# Mutating a nanobody against nicotinate-nucleotide adenylyltransferase

The target is nicotinate-nucleotide adenylyltransferase from Flavobacteriaceae.

Target sequence: MKTYVIGLLFLGFTNLMIAQNDLAVLSTPNPTVYSKTTKSVKNLDYLSTVSKLDISKKVLKLQDIVAHYNIKTHKVYNPKSSTTYTVNFKEGENSLSAIYDKNGNLLKCHEQYQNIKLPYVLSSEVIKANPGYSLNEVYCNIEYTKDHETDIKYRVVLKNGKKTKTVILDL

Starting nanobody, numbered sequentially along the chain: QVQLVESGGGLVQAEGSLRLSCLVSGDIDIFLSMGWYRQAPGKQREFVARINFFDSERYADSVRGRFTISKDNSKKTLYLQMGSLQPEDTAVYYCRLKHLGSYWGQGTQVTVSS

The two are predicted to dock like this:
Amino acid sequence: MKTYVIGLLFLGFTNLMIAQNDLAVLSTPNPTVYSKTTKSVKNLDYLSTVSKLDISKKVLKLQDIVAHYNIKTHKVYNPKSSTTYTVNFKEGENSLSAIYDKNGNLLKCHEQYQNIKLPYVLSSEVIKANPGYSLNEVYCNIEYTKDHETDIKYRVVLKNGKKTKTVILDL
Amino acid sequence: QVQLVESGGGLVQAEGSLRLSCLVSGDIDIFLSMGWYRQAPGKQREFVARINFFDSERYADSVRGRFTISKDNSKKTLYLQMGSLQPEDTAVYYCRLKHLGSYWGQGTQVTVSS
């Protein structure tokens, strides 16, 4: 199986030297202007799963764009090839790497978010288990794979003065 | 100390129903995720269903539409309602709990006869 990378931009410490521009997900061509295909709307299992996390309005919009993305408009698209297509979406510190089949079915999506709020009940459990520490930073990683269990992980950085530690909440 | 105790397994005829329960004991009030897995003789343990903190349900394709996962937080109990059972559903069913760590029950046998 051959994979093509369609996306333009990564945000991360390994990509700091490469790109000045976000993928401009908000500047993506208006889907309603181009929307001739209905195949991307069939990624509802993905969207119904990941949207429940309600991380932020920006993240929800990115997840919606991933679910409805039309890979057939991209210049590398080849309907005769039995290949997959990797599309990278990025806004600020939010990044999503989606892999589609030729019909626009989402096969995998790797999502990374930074500076998010942990649901209050979960933060309470973390603090109770780590006396003397407070929340410093929360990251969220989502690994969606079609027809498999979706992996949701929070990476919670705690601090106690000059001490730090990391707690993984694997949902 | 966290313990998971499965119950509700047994022998049932094809097309029958069973309801599995998993009681969580210990000092845990919040569950990140709870699920069911099964292992038939000579096979690897496979995913059946899970319900996470956000009440998101996931099912293996082989059980979708026939099985229903649910939980009762007040009773600290996870359920699996199994309908339209077939001989290929025969397995030991295991409860799994995710809470800052991962915990497994001892399993309960489900046997579906023709």

All structures and binding effects described here are computed predictions, not experimental measurements.

## Candidate 1: L32K and S33R

In the binder's CDR1, Leu32 rests against target Leu169, and Ser33 grazes target Leu171. In the prediction, variant L32K/S33R behaves as a compromised binder, so the starting design remains the incumbent.

The pose shifts: Lys32 meets target Leu122, Arg33 forms a salt bridge with target Glu149, and binder Ile30 leaves target Glu125. Long, charged side chains may be a poor match for this leucine-rich patch.

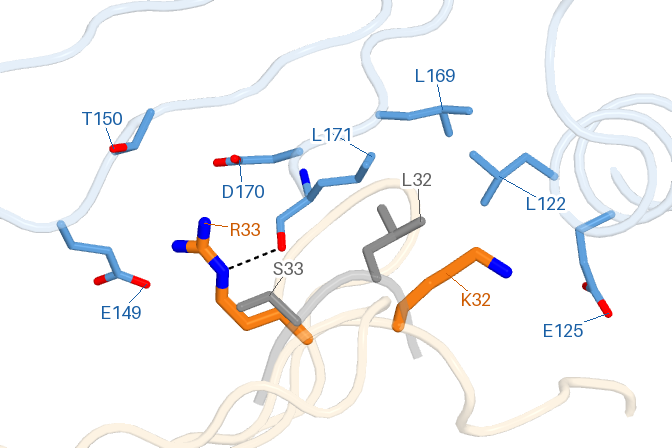
L32K and S33R near target Leu122, Glu149, Leu169 and Leu171, with old side chains gray, new ones orange and target residues blue. Dashes in these pictures mark polar contacts in a single prediction; some don't hold up in repeat predictions, and the text doesn't count them.

## Candidate 2: F54V

Phe54 in the binder's CDR2 lies among target Lys52, Leu53, Pro119 and Leu171. The F54V variant is predicted to bind worse and is dropped.

Of those target residues, valine keeps only Lys52 and Leu53. It is still hydrophobic, but apparently too short to span the surface that the ring covers.

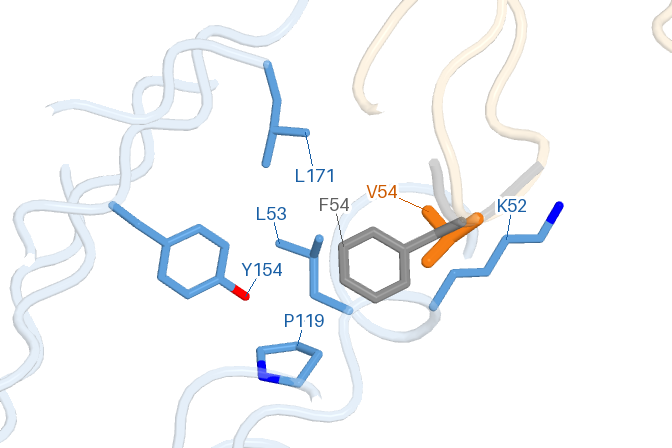
F54V among target Lys52, Leu53, Pro119, Tyr154 and Leu171.

## Candidate 3: S56A

Binder Ser56, also in CDR2, just brushes target Lys52. Assuming the binder acquires S56A, the complex is expected to be about as stable as before, and the incumbent stays.

Alanine makes the same glancing contact, which suggests that the serine hydroxyl contributes little.

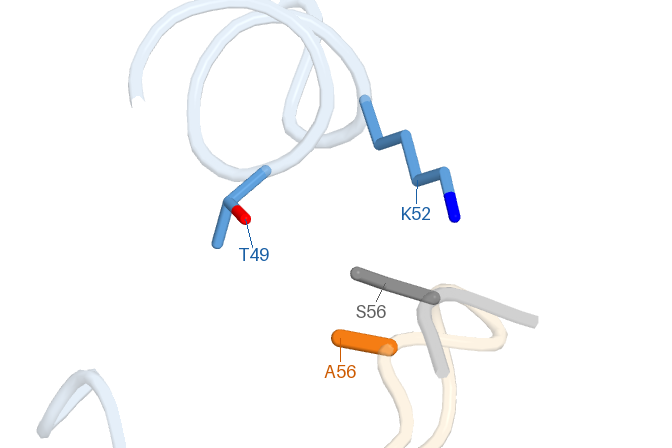
S56A beside target Thr49 and Lys52.

## Candidate 4: S56N

The same serine, at the edge of target Lys52, now becomes asparagine. Variant S56N behaves as an improved binder in the model and becomes the incumbent.

Asn56 lightly touches target Thr49, Lys52, Leu53 and Ile152. The longer polar side chain may fill the space better, although such faint contacts explain the gain only in part.

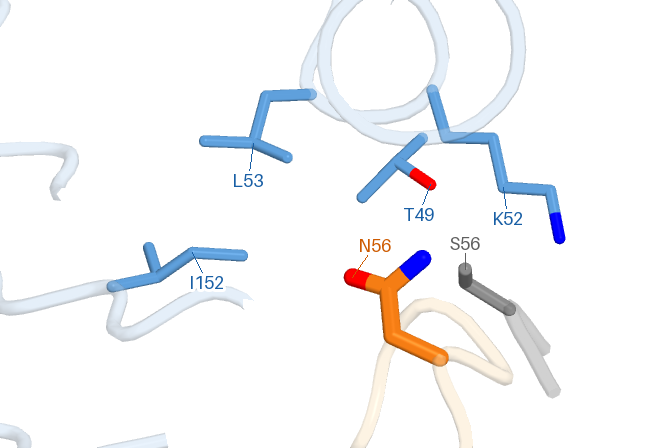
S56N with target Thr49, Lys52, Leu53 and Ile152.

## Candidate 5: K98R

In the incumbent, CDR3 residue Lys98 makes only marginal contact with target Asp170. The K98R variant is predicted to bind about equally well, so the incumbent is unchanged.

Arg98 forms a salt bridge with Asp170 and a hydrogen bond to its backbone. The cost of stripping water from these charged groups may cancel the benefit.

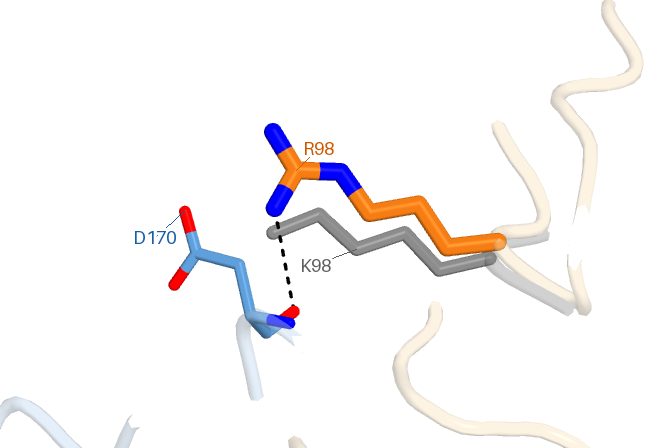
K98R next to target Asp170.

## Candidate 6: R58Q and K98R

Binder Arg58 in CDR2 forms salt bridges with target Glu149 and Asp151, while Lys98 skims target Asp170. With R58Q and K98R together, the modelled complex is far more stable, and both mutations are carried forward.

Gln58 settles against target Thr49, Glu149 and Thr150, hydrogen bonding to the Thr150 side chain and the backbones of His148 and Thr150. Arg98 now pairs with target Glu149 while leaning on Asp170, and binder Tyr37 gains a hydrogen bond to Glu149. Since K98R alone changes little, the glutamine's bonding network is the likelier cause, though the two mutations may cooperate.

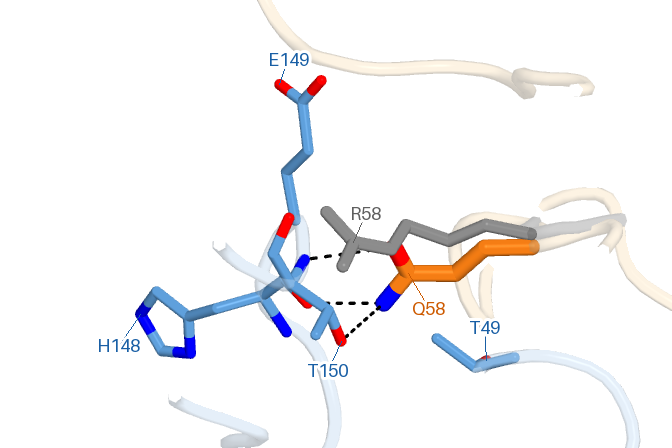
R58Q with target Thr49, His148, Glu149 and Thr150, the old binder laid onto the new pose.

## Candidate 7: F31G

Phe31 in the binder's CDR1 has no persistent contact with the target. Variant F31G behaves as a severely compromised binder in the prediction and is discarded.

Gly31 has no steady partner either, but its neighbors Ile30 and Leu32 lose their hold on target Val121 and Leu171, respectively. The effect is presumably indirect: the ring may support the loop's shape, whereas glycine makes it more flexible.

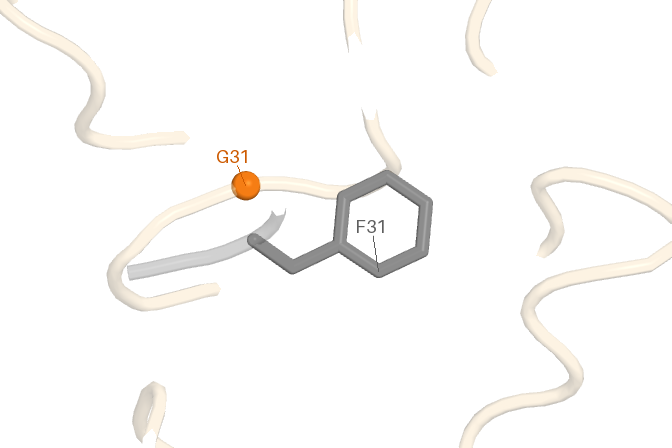
F31G, with no target residue near enough to be drawn.

## Candidate 8: I30T and R50H

Binder Ile30 in CDR1 sits against target Val121. Arg50 in CDR2 forms a salt bridge with target Glu149 and a hydrogen bond to the Thr150 backbone. The I30T/R50H variant is expected to bind worse, and the incumbent stays.

Thr30 hydrogen bonds to target Glu125 in place of the Val121 contact. His50 touches Glu149 but makes neither of arginine's polar interactions. A short, mostly neutral histidine plausibly suits this acidic site less well, but either mutation could be responsible.

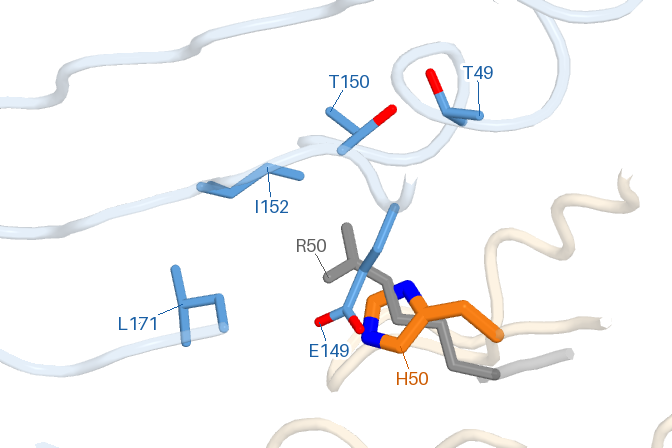
R50H near target Glu149, Thr150 and Leu171.

## Candidate 9: S33I and R50Y

Binder Ser33 now rests on target Leu171, while Arg50 holds target Glu149 and the Thr150 backbone. If the binder acquires S33I and R50Y, the complex is predicted to be far less stable, so neither is kept.

Ile33 contacts target Asp170 and Leu171, but Tyr50 hardly engages Glu149. The pose shifts, and binder framework residues Tyr37 and Phe47 lose that glutamate too. Added bulk and lost charge probably combine to disrupt its binding site.

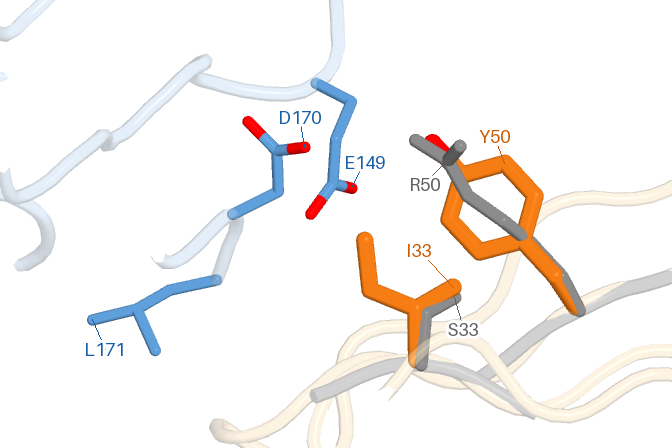
R50Y and S33I with target Glu149, Asp170 and Leu171, the old binder laid onto the new pose.

## Candidate 10: R50K and E57T

Binder Arg50, the partner of target Glu149 and Thr150, changes along with CDR2 residue Glu57, whose backbone hydrogen bonds to target Ser48. Variant R50K/E57T is computed to be an improved binder and becomes the incumbent.

Lys50 preserves the salt bridge and the Thr150 bond, and also reaches target Leu171, bonding to its backbone. Thr57 retains Ser48 and extends the main-chain pairing to target Thr49. Keeping the charge while adding backbone bonds seems helpful, though the two contributions cannot be separated.

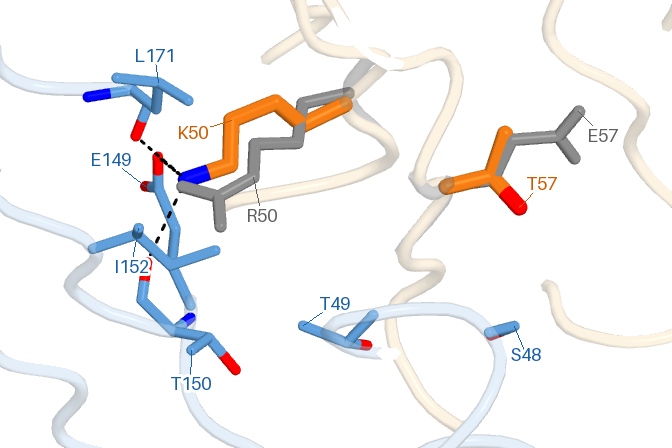
R50K and E57T with target Ser48, Thr49, Glu149, Thr150 and Leu171.

## Candidate 11: N56Y and L100I

Binder Asn56 by now nestles against target Thr49, Val50 and Lys52 and hydrogen bonds to the backbones of Ser51 and Lys52. Leu100 in CDR3 grazes target Glu125, Ala129 and Leu169. The N56Y/L100I variant is predicted to bind far worse and is set aside.

Tyr56 bonds to target Ser48 and Thr49 instead, and binder Thr57 loses its main-chain pairing with Ser48. Ile100 lies against target Glu125, Val126 and Leu169. The large ring may disturb the fit of CDR2, although this pair does not isolate it.

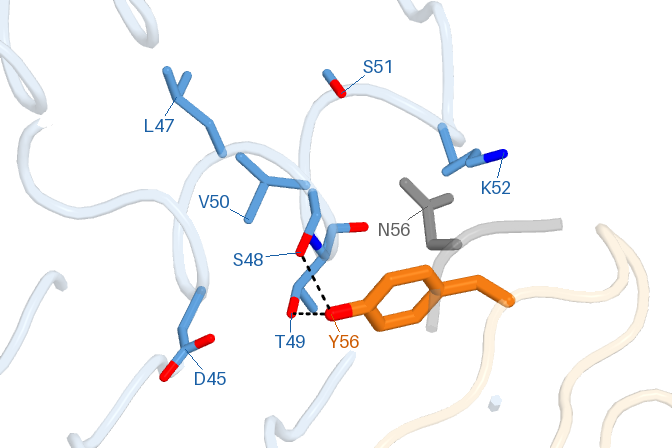
N56Y beside target Ser48, Thr49, Val50, Ser51 and Lys52.

## Candidate 12: N56F

Here binder Asn56, with its bonds to the backbone of target Ser51 and Lys52, changes alone. Assuming the binder acquires N56F, the computed complex is much less stable, and asparagine stays.

Phe56 contacts only target Lys52, and binder Thr57 loses its bonds to target Ser48. A bulky ring without the amide's hydrogen bonds appears to cost both its own grip and its neighbor's.

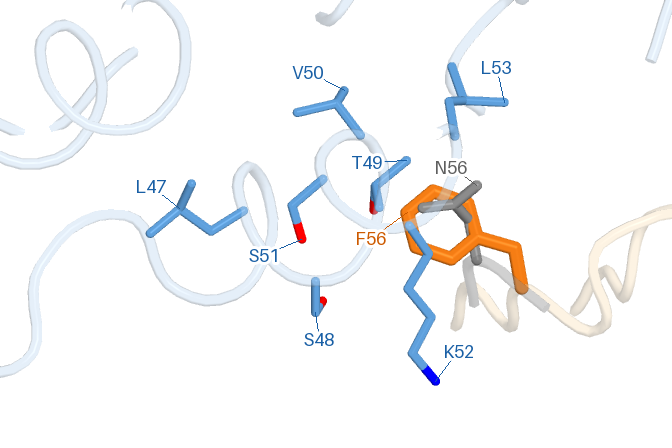
N56F along the target stretch from Leu47 to Leu53.

## Candidate 13: N52G and L100I

Binder Asn52 in CDR2 leans on target Leu171, and Leu100 lies loosely by target Glu125, Ala129 and Leu169. Variant N52G/L100I behaves as a much poorer binder in the model and is not kept.

Neither new residue holds a steady contact, and binder Lys50 and Phe54 both lose their packing against target Leu171. Glycine may loosen CDR2, but a contribution from L100I cannot be excluded.

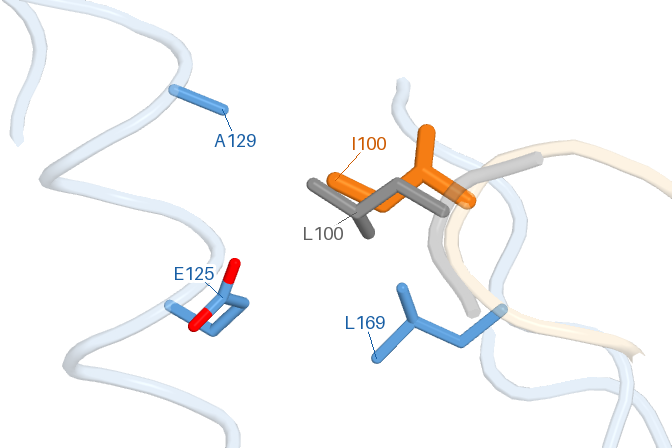
L100I near target Glu125, Ala129 and Leu169.

## Candidate 14: T57Y

Binder Thr57 uses its backbone to bond with target Ser48 and Thr49. The T57Y variant is expected to bind about equally well, and the incumbent stands.

Tyr57 keeps those bonds and adds packing against Ser48, while binder Gln58 loses contact with target Thr49. The position probably tolerates the ring because its main chain does the work.

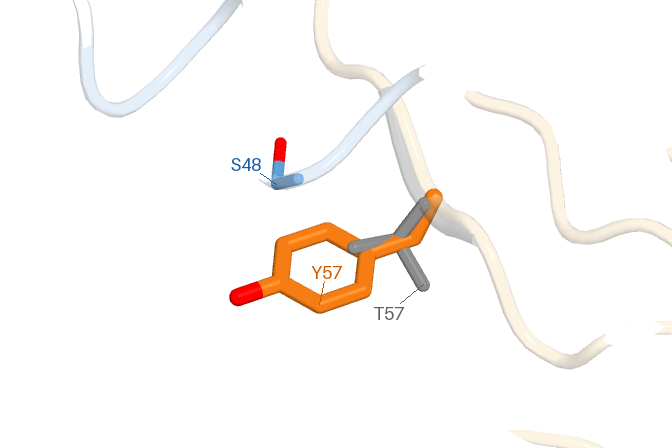
T57Y next to target Ser48.

## Candidate 15: F53I and F54D

In the binder's CDR2, Phe53 covers target Pro119, Val121 and Leu122, and Phe54 covers target Leu53, Pro119, Leu122 and Leu171. With F53I and F54D, the complex is predicted to be far less stable, so both rings stay.

Ile53 keeps Val121 and Leu122 but misses Pro119, and Asp54 makes no lasting contact. A carboxylate is likely a poor fit for this nonpolar surface, and the smaller residue at 53 may add to the loss.

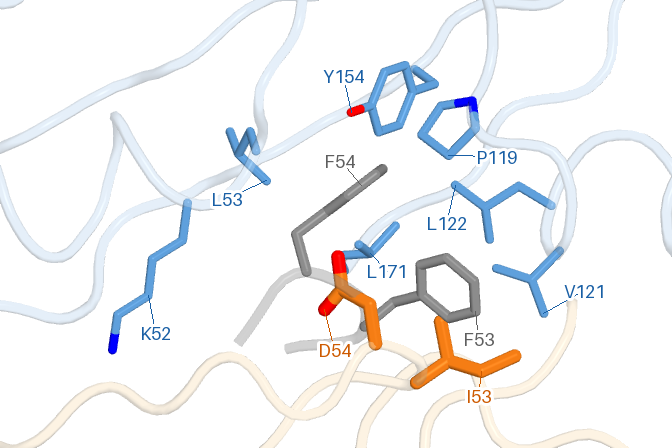
F53I and F54D with target Leu53, Pro119, Val121, Leu122 and Leu171.

## Candidate 16: I30W and N56V

Binder Ile30 touches target Val121 and Glu125, while Asn56 bonds to the backbone of target Ser51 and Lys52. Variant I30W/N56V is modelled as a compromised binder and is dropped.

Trp30 adds contact with target Leu122 and a hydrogen bond to Glu125. Val56 still touches target Thr49 and Lys52 but lacks the amide's bonds, and binder Thr57 and Gln58 lose bonds to target Ser48 and His148, respectively. The CDR2 losses seem to outweigh whatever tryptophan offers.

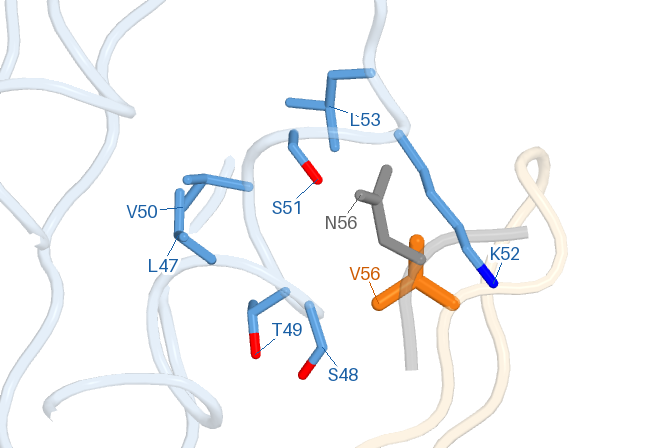
N56V along target residues Leu47 to Leu53.

## The final design and what the target wants

The best design is candidate 10, which carries R50K, S56N, E57T, R58Q and K98R. It is predicted to bind far better than the starting nanobody, and its interface is modelled with confidence.

Final sequence: QVQLVESGGGLVQAEGSLRLSCLVSGDIDIFLSMGWYRQAPGKQREFVAKINFFDNTQYADSVRGRFTISKDNSKKTLYLQMGSLQPEDTAVYYCRLRHLGSYWGQGTQVTVSS

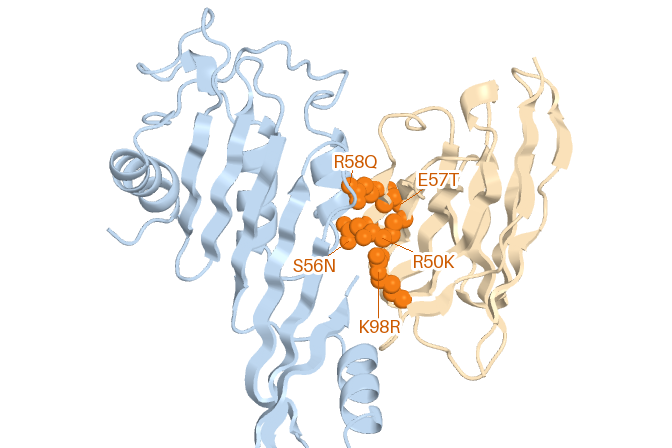
The whole final complex, with the target pale blue, the binder pale orange and side chains that differ from the start shown as orange spheres.

The predictions favor an interface carried mainly by CDR2. Large hydrophobic side chains at binder positions 53 and 54, here phenylalanines, cover the target patch of Leu53, Pro119, Val121, Leu122 and Leu171. Binder Ile30 and Leu32 add nonpolar contact with target Val121 and Leu169.

Around target Glu149 and Asp170, the models favor positive charges at binder positions 50 and 98, supported by framework Tyr37 and Phe47. Neutral amides do best at binder positions 56 and 58, where asparagine and glutamine bond to the target's backbone. Position 57 works through its own main chain and accepts threonine or tyrosine.

The predictions argue against aromatic rings at binder position 56, and against a smaller side chain at 54. On the less direct evidence of paired mutations, they also disfavor valine at 56, an acid at 54, loss of the charge at 50 and bulky residues at 33. Glycine is best avoided at 31 and perhaps at 52, since a residue with little or no target contact may still hold its neighbors in place.